User: The target is a DUF4115 domain-containing protein from an unclassified Synechococcus: MFPTLDQWTRIQGVFPDVLEAHTEGTRRKPVRLDIRVVERPSWLRVIADGKTVFEATLQPGAELNWEAERSIVLRTGNAGGVLVTFNDRHLGVMGRFGEVKELMFEPGLDIQSFQSLQ
The starting binder is a nanobody: QVQLVESGGGLVQPGGSLRLSCVASGFTFSDYSFNWFRQAPGKEREFVAGVTWDGSSTYYADSVKGRFTVSRDDAKNTVYLQMNSLKPEDTGVYYCKRIADDPDDDLWGQGTQVTVSS

Co-folded model of the target and the binder:
């Protein structure tokens, strides 16, 4: 279950057009993903706005982040070893150790509903 | 021929700086994101830094944040890694990797040696 675009707009503020009036270097994009790899090396592939921007195996302790306007697709070969924070909200691990899993993150994702279904 | 060629490595004292270059040929440079990796003797290859295809985002391993800067110059088909405040643990062979949407489409450079030693 995903939040509607209207809910995202309310979270982001009243004037989406204002983003174009400010300095480009200070705007936060609506899709922000942070990860931390724990326990075992974990392969990741990251697709931001439909284009692959990262693919590597990361060692435990690695922390990376990505941002996008529309979506981030995160795929892993070890879902139990990947801790996810989306738009500053902790979601926990993606799944079980050794599980190949792919998740899509979009603006307005209902974190509470998403976490209750995990 | 499709290739990546790294250069700019060398011997430097701790606290010193180096700039690595990765020159691409044989393909449309602007279509791709690039990552830097490094490998010390007896260790697994590890991610260092990356830059997106459009240059809008950069990513860094925790161990190099604040010291290394990745960039791209599309007019020269070149990716750079500026390495400042170098430490002995930065010693290794540095590799440039082209990130493709097709996961079977791997392209690596041959590497350039960086040695940080008094």
């Amino acid at each position: 279950m995903f939040p509607t675009l209207d809910q995202w707009t309310r979270i982001q503020g009243v004037f989406p057009d204002v983003l174009e009036a400010h300095t480009e270097g200070t705007r936060r994009k609506p899709v922000r993903l942070d990860i931390r790899v724990v326990e075992r090396p974990s392969w990741l592939r990251v697709i931001a706005d439909g284009k692959t921007v990262f693919e590597a195996t990361l060692q435990p302790g690695a922390e990376l982040n990505w941002e996008a306007e529309r979506s981030i697709v995160l795929r892993t070969g070890n879902a139990g070893g990947v801790l996810v924070t989306f738009n500053d909200r902790h979601l926990g691990v993606m799944g079980r150790f050794g599980e190949v899993k792919e998740l899509m993150f979009e603006p307005g994702l209902d974190i509470q509903s998403f976490q209750s279904l995990q | 021929q499709v290739q990546l060629v790294e250069s700019g490595g060398g011997l430097v004292q701790p606290g010193g700086s180096l700039r690595l270059s990765c020159v691409a040929s044989g393909f449309t440079f602007s279509d791709y994101s690039f990552n830097w990796f490094r490998q010390a003797p007896g260790k697994e290859r590890e991610f260092v830094a990356g830059v997106t295809w459009d240059g809008s985002s950069t990513y860094y391993a925790d161990s190099v944040k604040g010291r290394f800067t990745v960039s791209r110059d599309d007019a020269k088909n070149t990716v750079y890694l500026q390495m400042n405040s170098l430490k002995p643990e930065d010693t290794g062979v540095y590799y440039c990797k082209r990130i493709a949407d097709d996961p079977d489409d791997d392209l690596w450079g041959q590497g350039t040696q960086v040695t940080v030693s008094s």
Where do they meet?

Advisor: Along the target's strands, mainly Lys51 to Glu67, numbering each chain sequentially. All structures and outcomes here are computed rather than measured.

User: In the binder, Ile99 rests on target Thr52 and Val53, and Ala100 grazes Thr52. Does the Ile99→Val + Ala100→Val candidate lose affinity?

Advisor: Yes, predicted affinity falls sharply, and no reliable pose emerges. Shortening one side chain while branching its neighbor may spoil the fit.

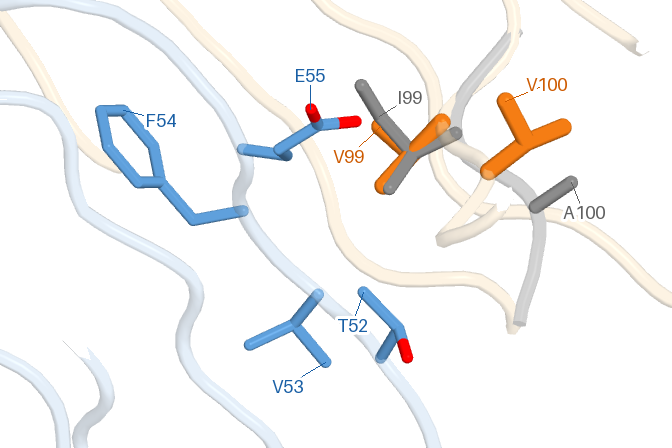
Ile99→Val + Ala100→Val overlaid near target Thr52 to Glu55, with old side chains gray, new ones orange and target residues blue. The close-ups each come from a single predicted structure, whose polar contacts are dashed; only those that persist from model to model count as bonds in the text.

User: Asn35 skims target Val53 to Glu55, and Lys97 hydrogen-bonds to Glu55's backbone. True or false: with Asn35→Arg + Lys97→Tyr, the binder no longer binds as well.

Advisor: True, modelled binding is far weaker, with no dependable pose. Both replacements are bulky and could crowd the strand.

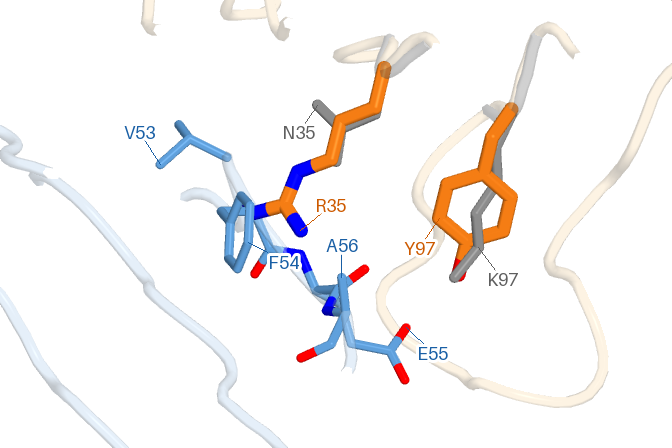
Asn35→Arg + Lys97→Tyr overlaid near target Val53 to Ala56.

User: Asp31 makes a backbone hydrogen bond to target Lys51, and Tyr59 lies against target Trp66. Does Asp31→Trp + Tyr59→Val reduce binding?

Advisor: Yes, predicted binding drops steeply, leaving the pose uncertain. Losing the ring beside Trp66 could be responsible, as could tryptophan's bulk.

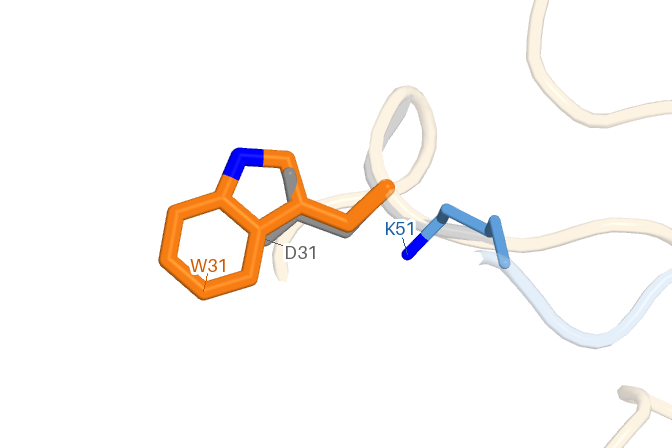
Asp31→Trp overlaid beside target Lys51.

User: Could Asn35→Lys + Ile99→Leu, at those same contacts along target Thr52 to Glu55, cost some grip?

Advisor: Yes, the computed grip loosens greatly, and no convincing pose forms. Lysine may be too long here, or leucine may branch in the wrong place.

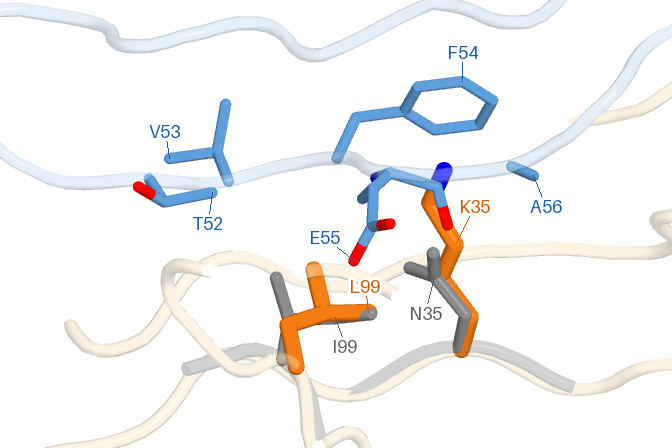
Asn35→Lys + Ile99→Leu overlaid near target Thr52 to Ala56.

User: Asp101 hydrogen-bonds to target Thr52's backbone and side chain. Does changing it alongside the lightly touching Asn35, in Asn35→Asp + Asp101→Phe, lose affinity?

Advisor: Yes, expected affinity plunges, without a trustworthy pose. Phenylalanine's ring cannot replace those bonds, and Asp35 might repel target Glu55.

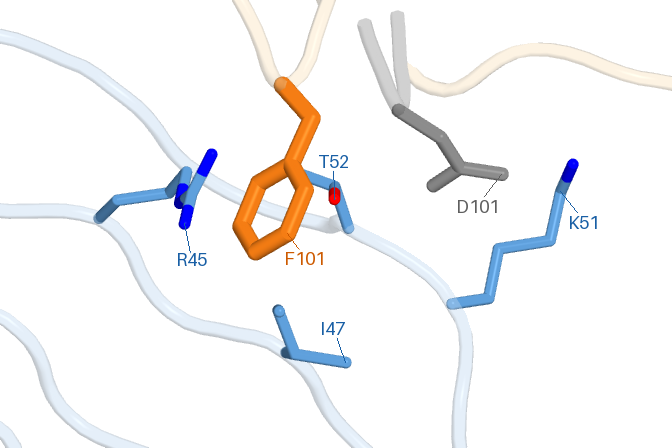
Asp101→Phe overlaid near target Arg45, Lys51 and Thr52.

User: Pro103 brushes target Arg45, and Asp106 sits near the similarly charged target Glu55. True or false: with Pro103→Ile + Asp106→Asn, the binder no longer matches the running best.

Advisor: False; it is predicted to bind better and becomes the running best. Ile103 settles against target Trp43, while neutral Asn106 just touches Glu55. Added hydrophobic contact, reduced repulsion or both could explain the gain.

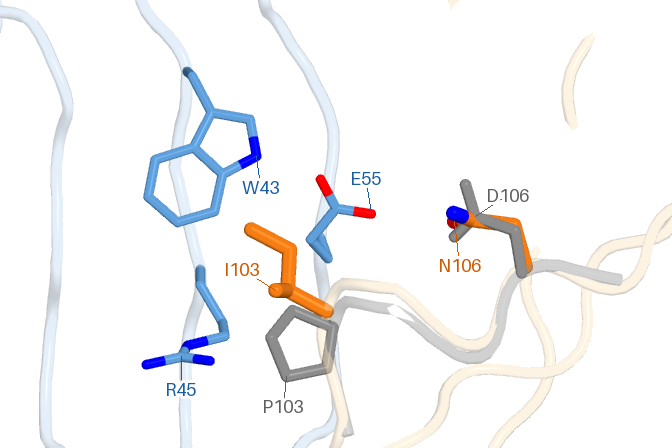
Pro103→Ile + Asp106→Asn with target Trp43, Arg45 and Glu55.

User: Tyr59 leans on target Trp66, while Asp104 has no lasting contact. Does Tyr59→Phe + Asp104→Glu reduce binding?

Advisor: No, it increases predicted binding, and both changes carry forward. Phe59 touches target Phe54 as well as Trp66, so dropping the hydroxyl may suit this aromatic patch. Glu104 still has no lasting contact, though a contribution cannot be excluded.

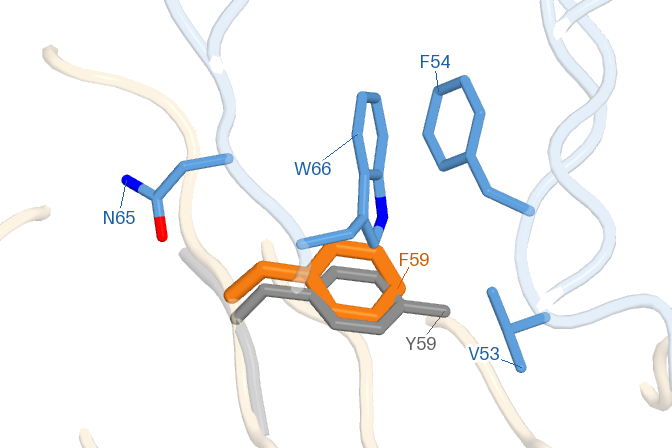
Tyr59→Phe with target Phe54 and Trp66.

User: Ser57 only grazes target Glu67. Could Ser57→Met cost some grip?

Advisor: No, the modelled grip tightens, making this the running best. Met57 reaches target Trp66, probably because its long, flexible, nonpolar side chain can lie against a ring that serine misses.

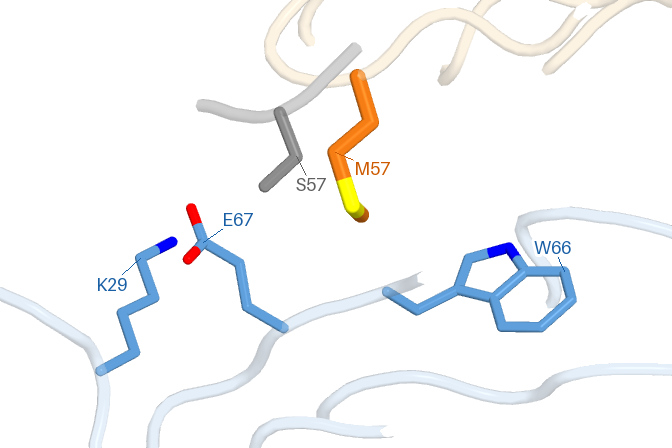
Ser57→Met with target Trp66 and Glu67.

User: Phe59 now contacts target Phe54, Leu64 and Trp66, and Ile99 contacts Thr52 and Glu55. Does Phe59→Tyr + Ile99→Tyr lose affinity?

Advisor: Yes, computed affinity drops heavily, with no credible pose. Earlier designs tolerate Tyr59, so suspicion falls mainly on the large ring at 99.

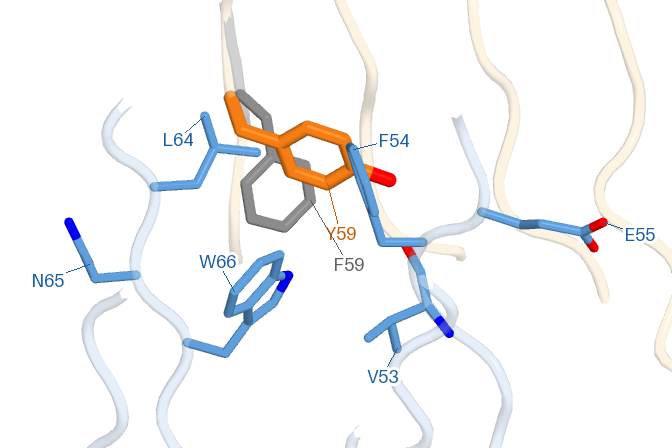
Phe59→Tyr overlaid near target Phe54, Leu64 and Trp66.

User: Asp31 still has its backbone bond to target Lys51. True or false: with Asp31→Gly, the binder no longer binds as well as the running best.

Advisor: False; predicted binding is about equal, and the running best keeps Asp31. Gly31 makes the same bond, suggesting the acidic side chain adds little.

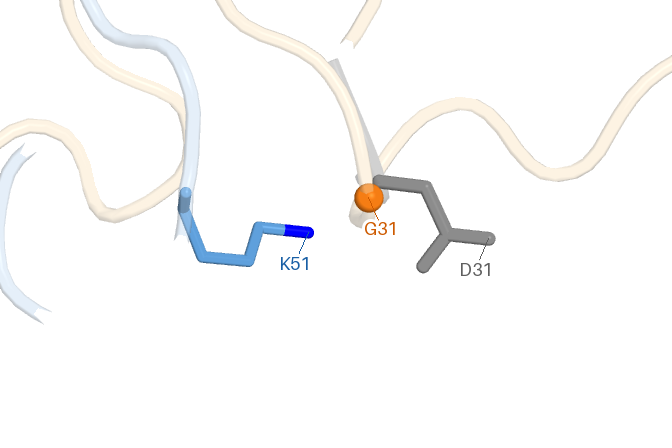
Asp31→Gly beside target Lys51.

User: Ser33 sits against target Val53, and Asp101 bonds to Thr52. Does Ser33→Arg + Asp101→Asn reduce binding?

Advisor: Yes, expected binding falls greatly, and the pose is unresolved. Arginine may not fit serine's space, or asparagine may be a poorer hydrogen-bond acceptor than aspartate.

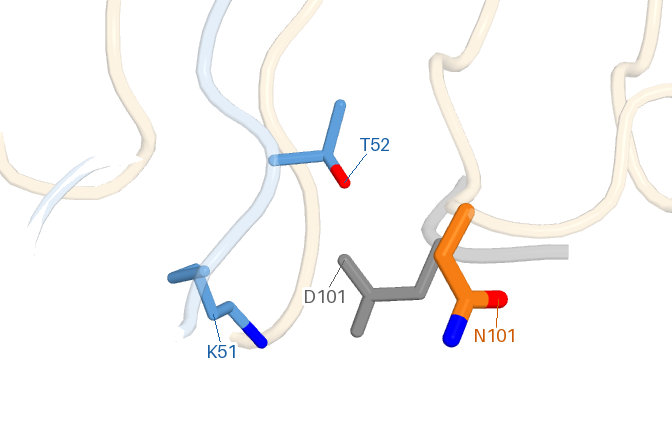
Asp101→Asn overlaid near target Lys51 and Thr52.

User: Could Phe59→Tyr + Ile99→Arg, again at the aromatic patch and the Thr52 and Glu55 contact, cost some grip?

Advisor: Yes, the predicted grip loosens drastically, with no reliable pose. Although target Glu55 offers an opposite charge, position 99 seems to need compact nonpolar packing. Tyr59 may share the blame.

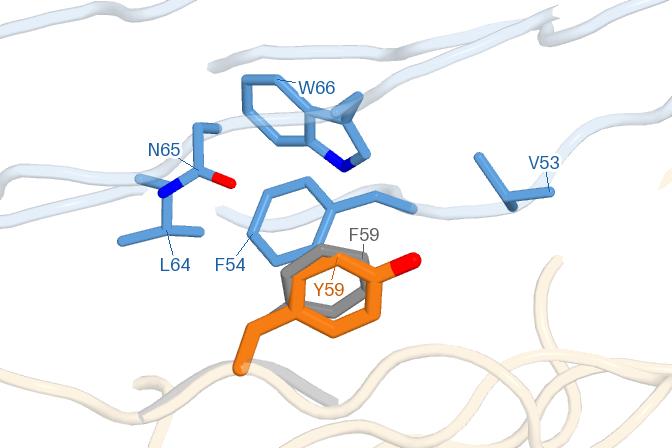
Phe59→Tyr overlaid near target Phe54, Leu64 and Trp66.

User: Met57 covers target Trp66, and Asp101 holds Thr52. Does Met57→Arg + Asp101→Thr lose affinity?

Advisor: Yes, modelled affinity is far lower, and the binder sits differently. Arg57 lands near the like-charged target Arg89, while Thr101 touches target Leu109 and bonds backbone to backbone with Met104. Giving up both earlier contacts plausibly unseats it.

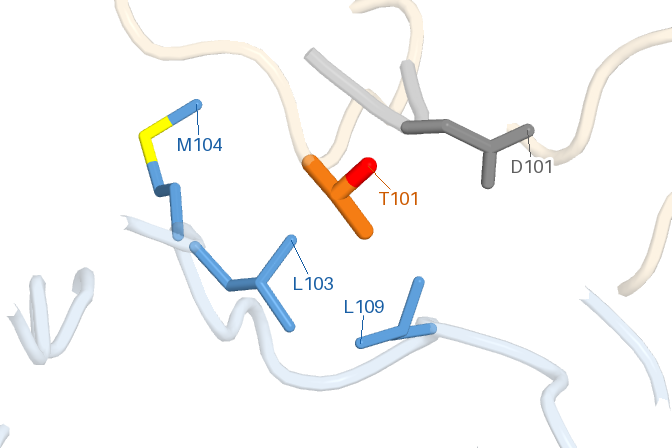
Asp101→Thr with target Leu103, Met104 and Leu109, the old binder overlaid on the new pose.

User: Ile99 still rests on target Thr52 and Glu55. True or false: with Ile99→Val alone, the binder no longer binds as well.

Advisor: True, it is predicted to bind less well. Val99 touches Thr52 and Phe54 instead. With one carbon fewer, it probably fills the space less completely.

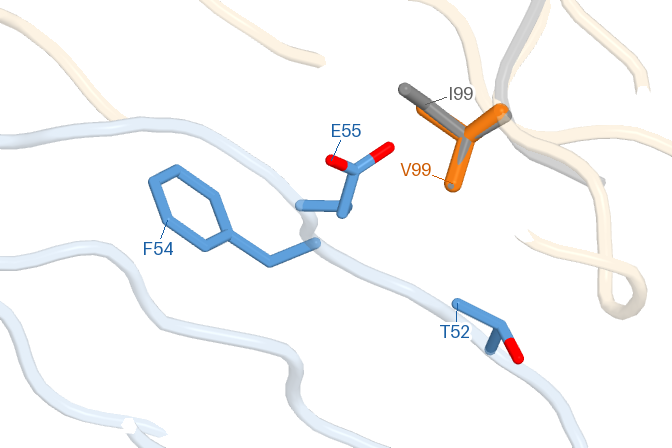
Ile99→Val with target Thr52, Phe54 and Glu55.

User: Both Ile99 and Asp101 engage target Thr52. Does Ile99→Ala + Asp101→Tyr reduce binding?

Advisor: Yes, computed binding falls sharply, without a convincing pose. The pair likely sacrifices packing and hydrogen bonds together.

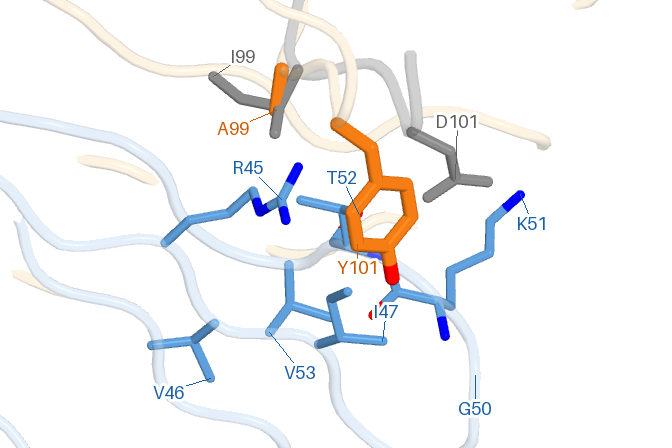
Ile99→Ala + Asp101→Tyr overlaid near target Arg45 and Lys51 to Val53.

User: Could Asp101→Leu alone, at the hydrogen bonds to target Thr52, cost some grip?

Advisor: Yes, the predicted grip loosens severely, and no dependable pose remains. Leucine resembles aspartate in shape but has no polar tip, which suggests those bonds anchor the loop.

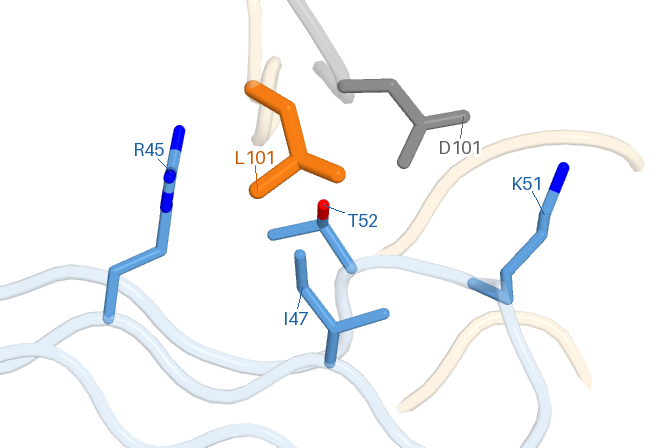
Asp101→Leu overlaid near target Arg45, Lys51 and Thr52.

User: Which design is best overall?

Advisor: The one carrying Ser57→Met + Tyr59→Phe + Pro103→Ile + Asp104→Glu + Asp106→Asn, with a confidently modelled interface and far better predicted binding than the start: QVQLVESGGGLVQPGGSLRLSCVASGFTFSDYSFNWFRQAPGKEREFVAGVTWDGSMTFYADSVKGRFTVSRDDAKNTVYLQMNSLKPEDTGVYYCKRIADDIEDNLWGQGTQVTVSS

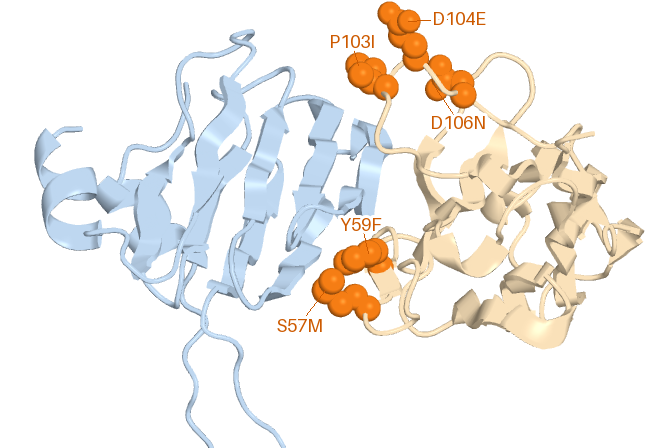
The final complex, target pale blue and binder pale orange, with changed side chains as orange spheres.

User: What does this target want from a binder?

Advisor: The predictions favor a close polar fit along target Thr52 to Glu55, beside a hydrophobic patch. Binder Asp101 hydrogen-bonds to Thr52, and Ile99 packs nearby; changing either alone weakens predicted binding. Asn35 bonds to Glu55's backbone and Lys97 forms a salt bridge with its side chain, though neither is changed in isolation.

Target Phe54, Leu64 and Trp66 suit nonpolar partners, with Met57 the clearest gain and Phe59 alongside. Binder Phe37 and Phe47 cover target Ala56, while Ser33 lies against Val53. Position 31 appears to need only its backbone. Ile103 and neutral Asn106 help as a pair, although the Trp43 contact is not evident in the final model.

The predictions argue against resizing Ile99 or replacing Asp101 and, more tentatively, against bulky residues at 33, 35 and 97 or negative charge near target Glu55.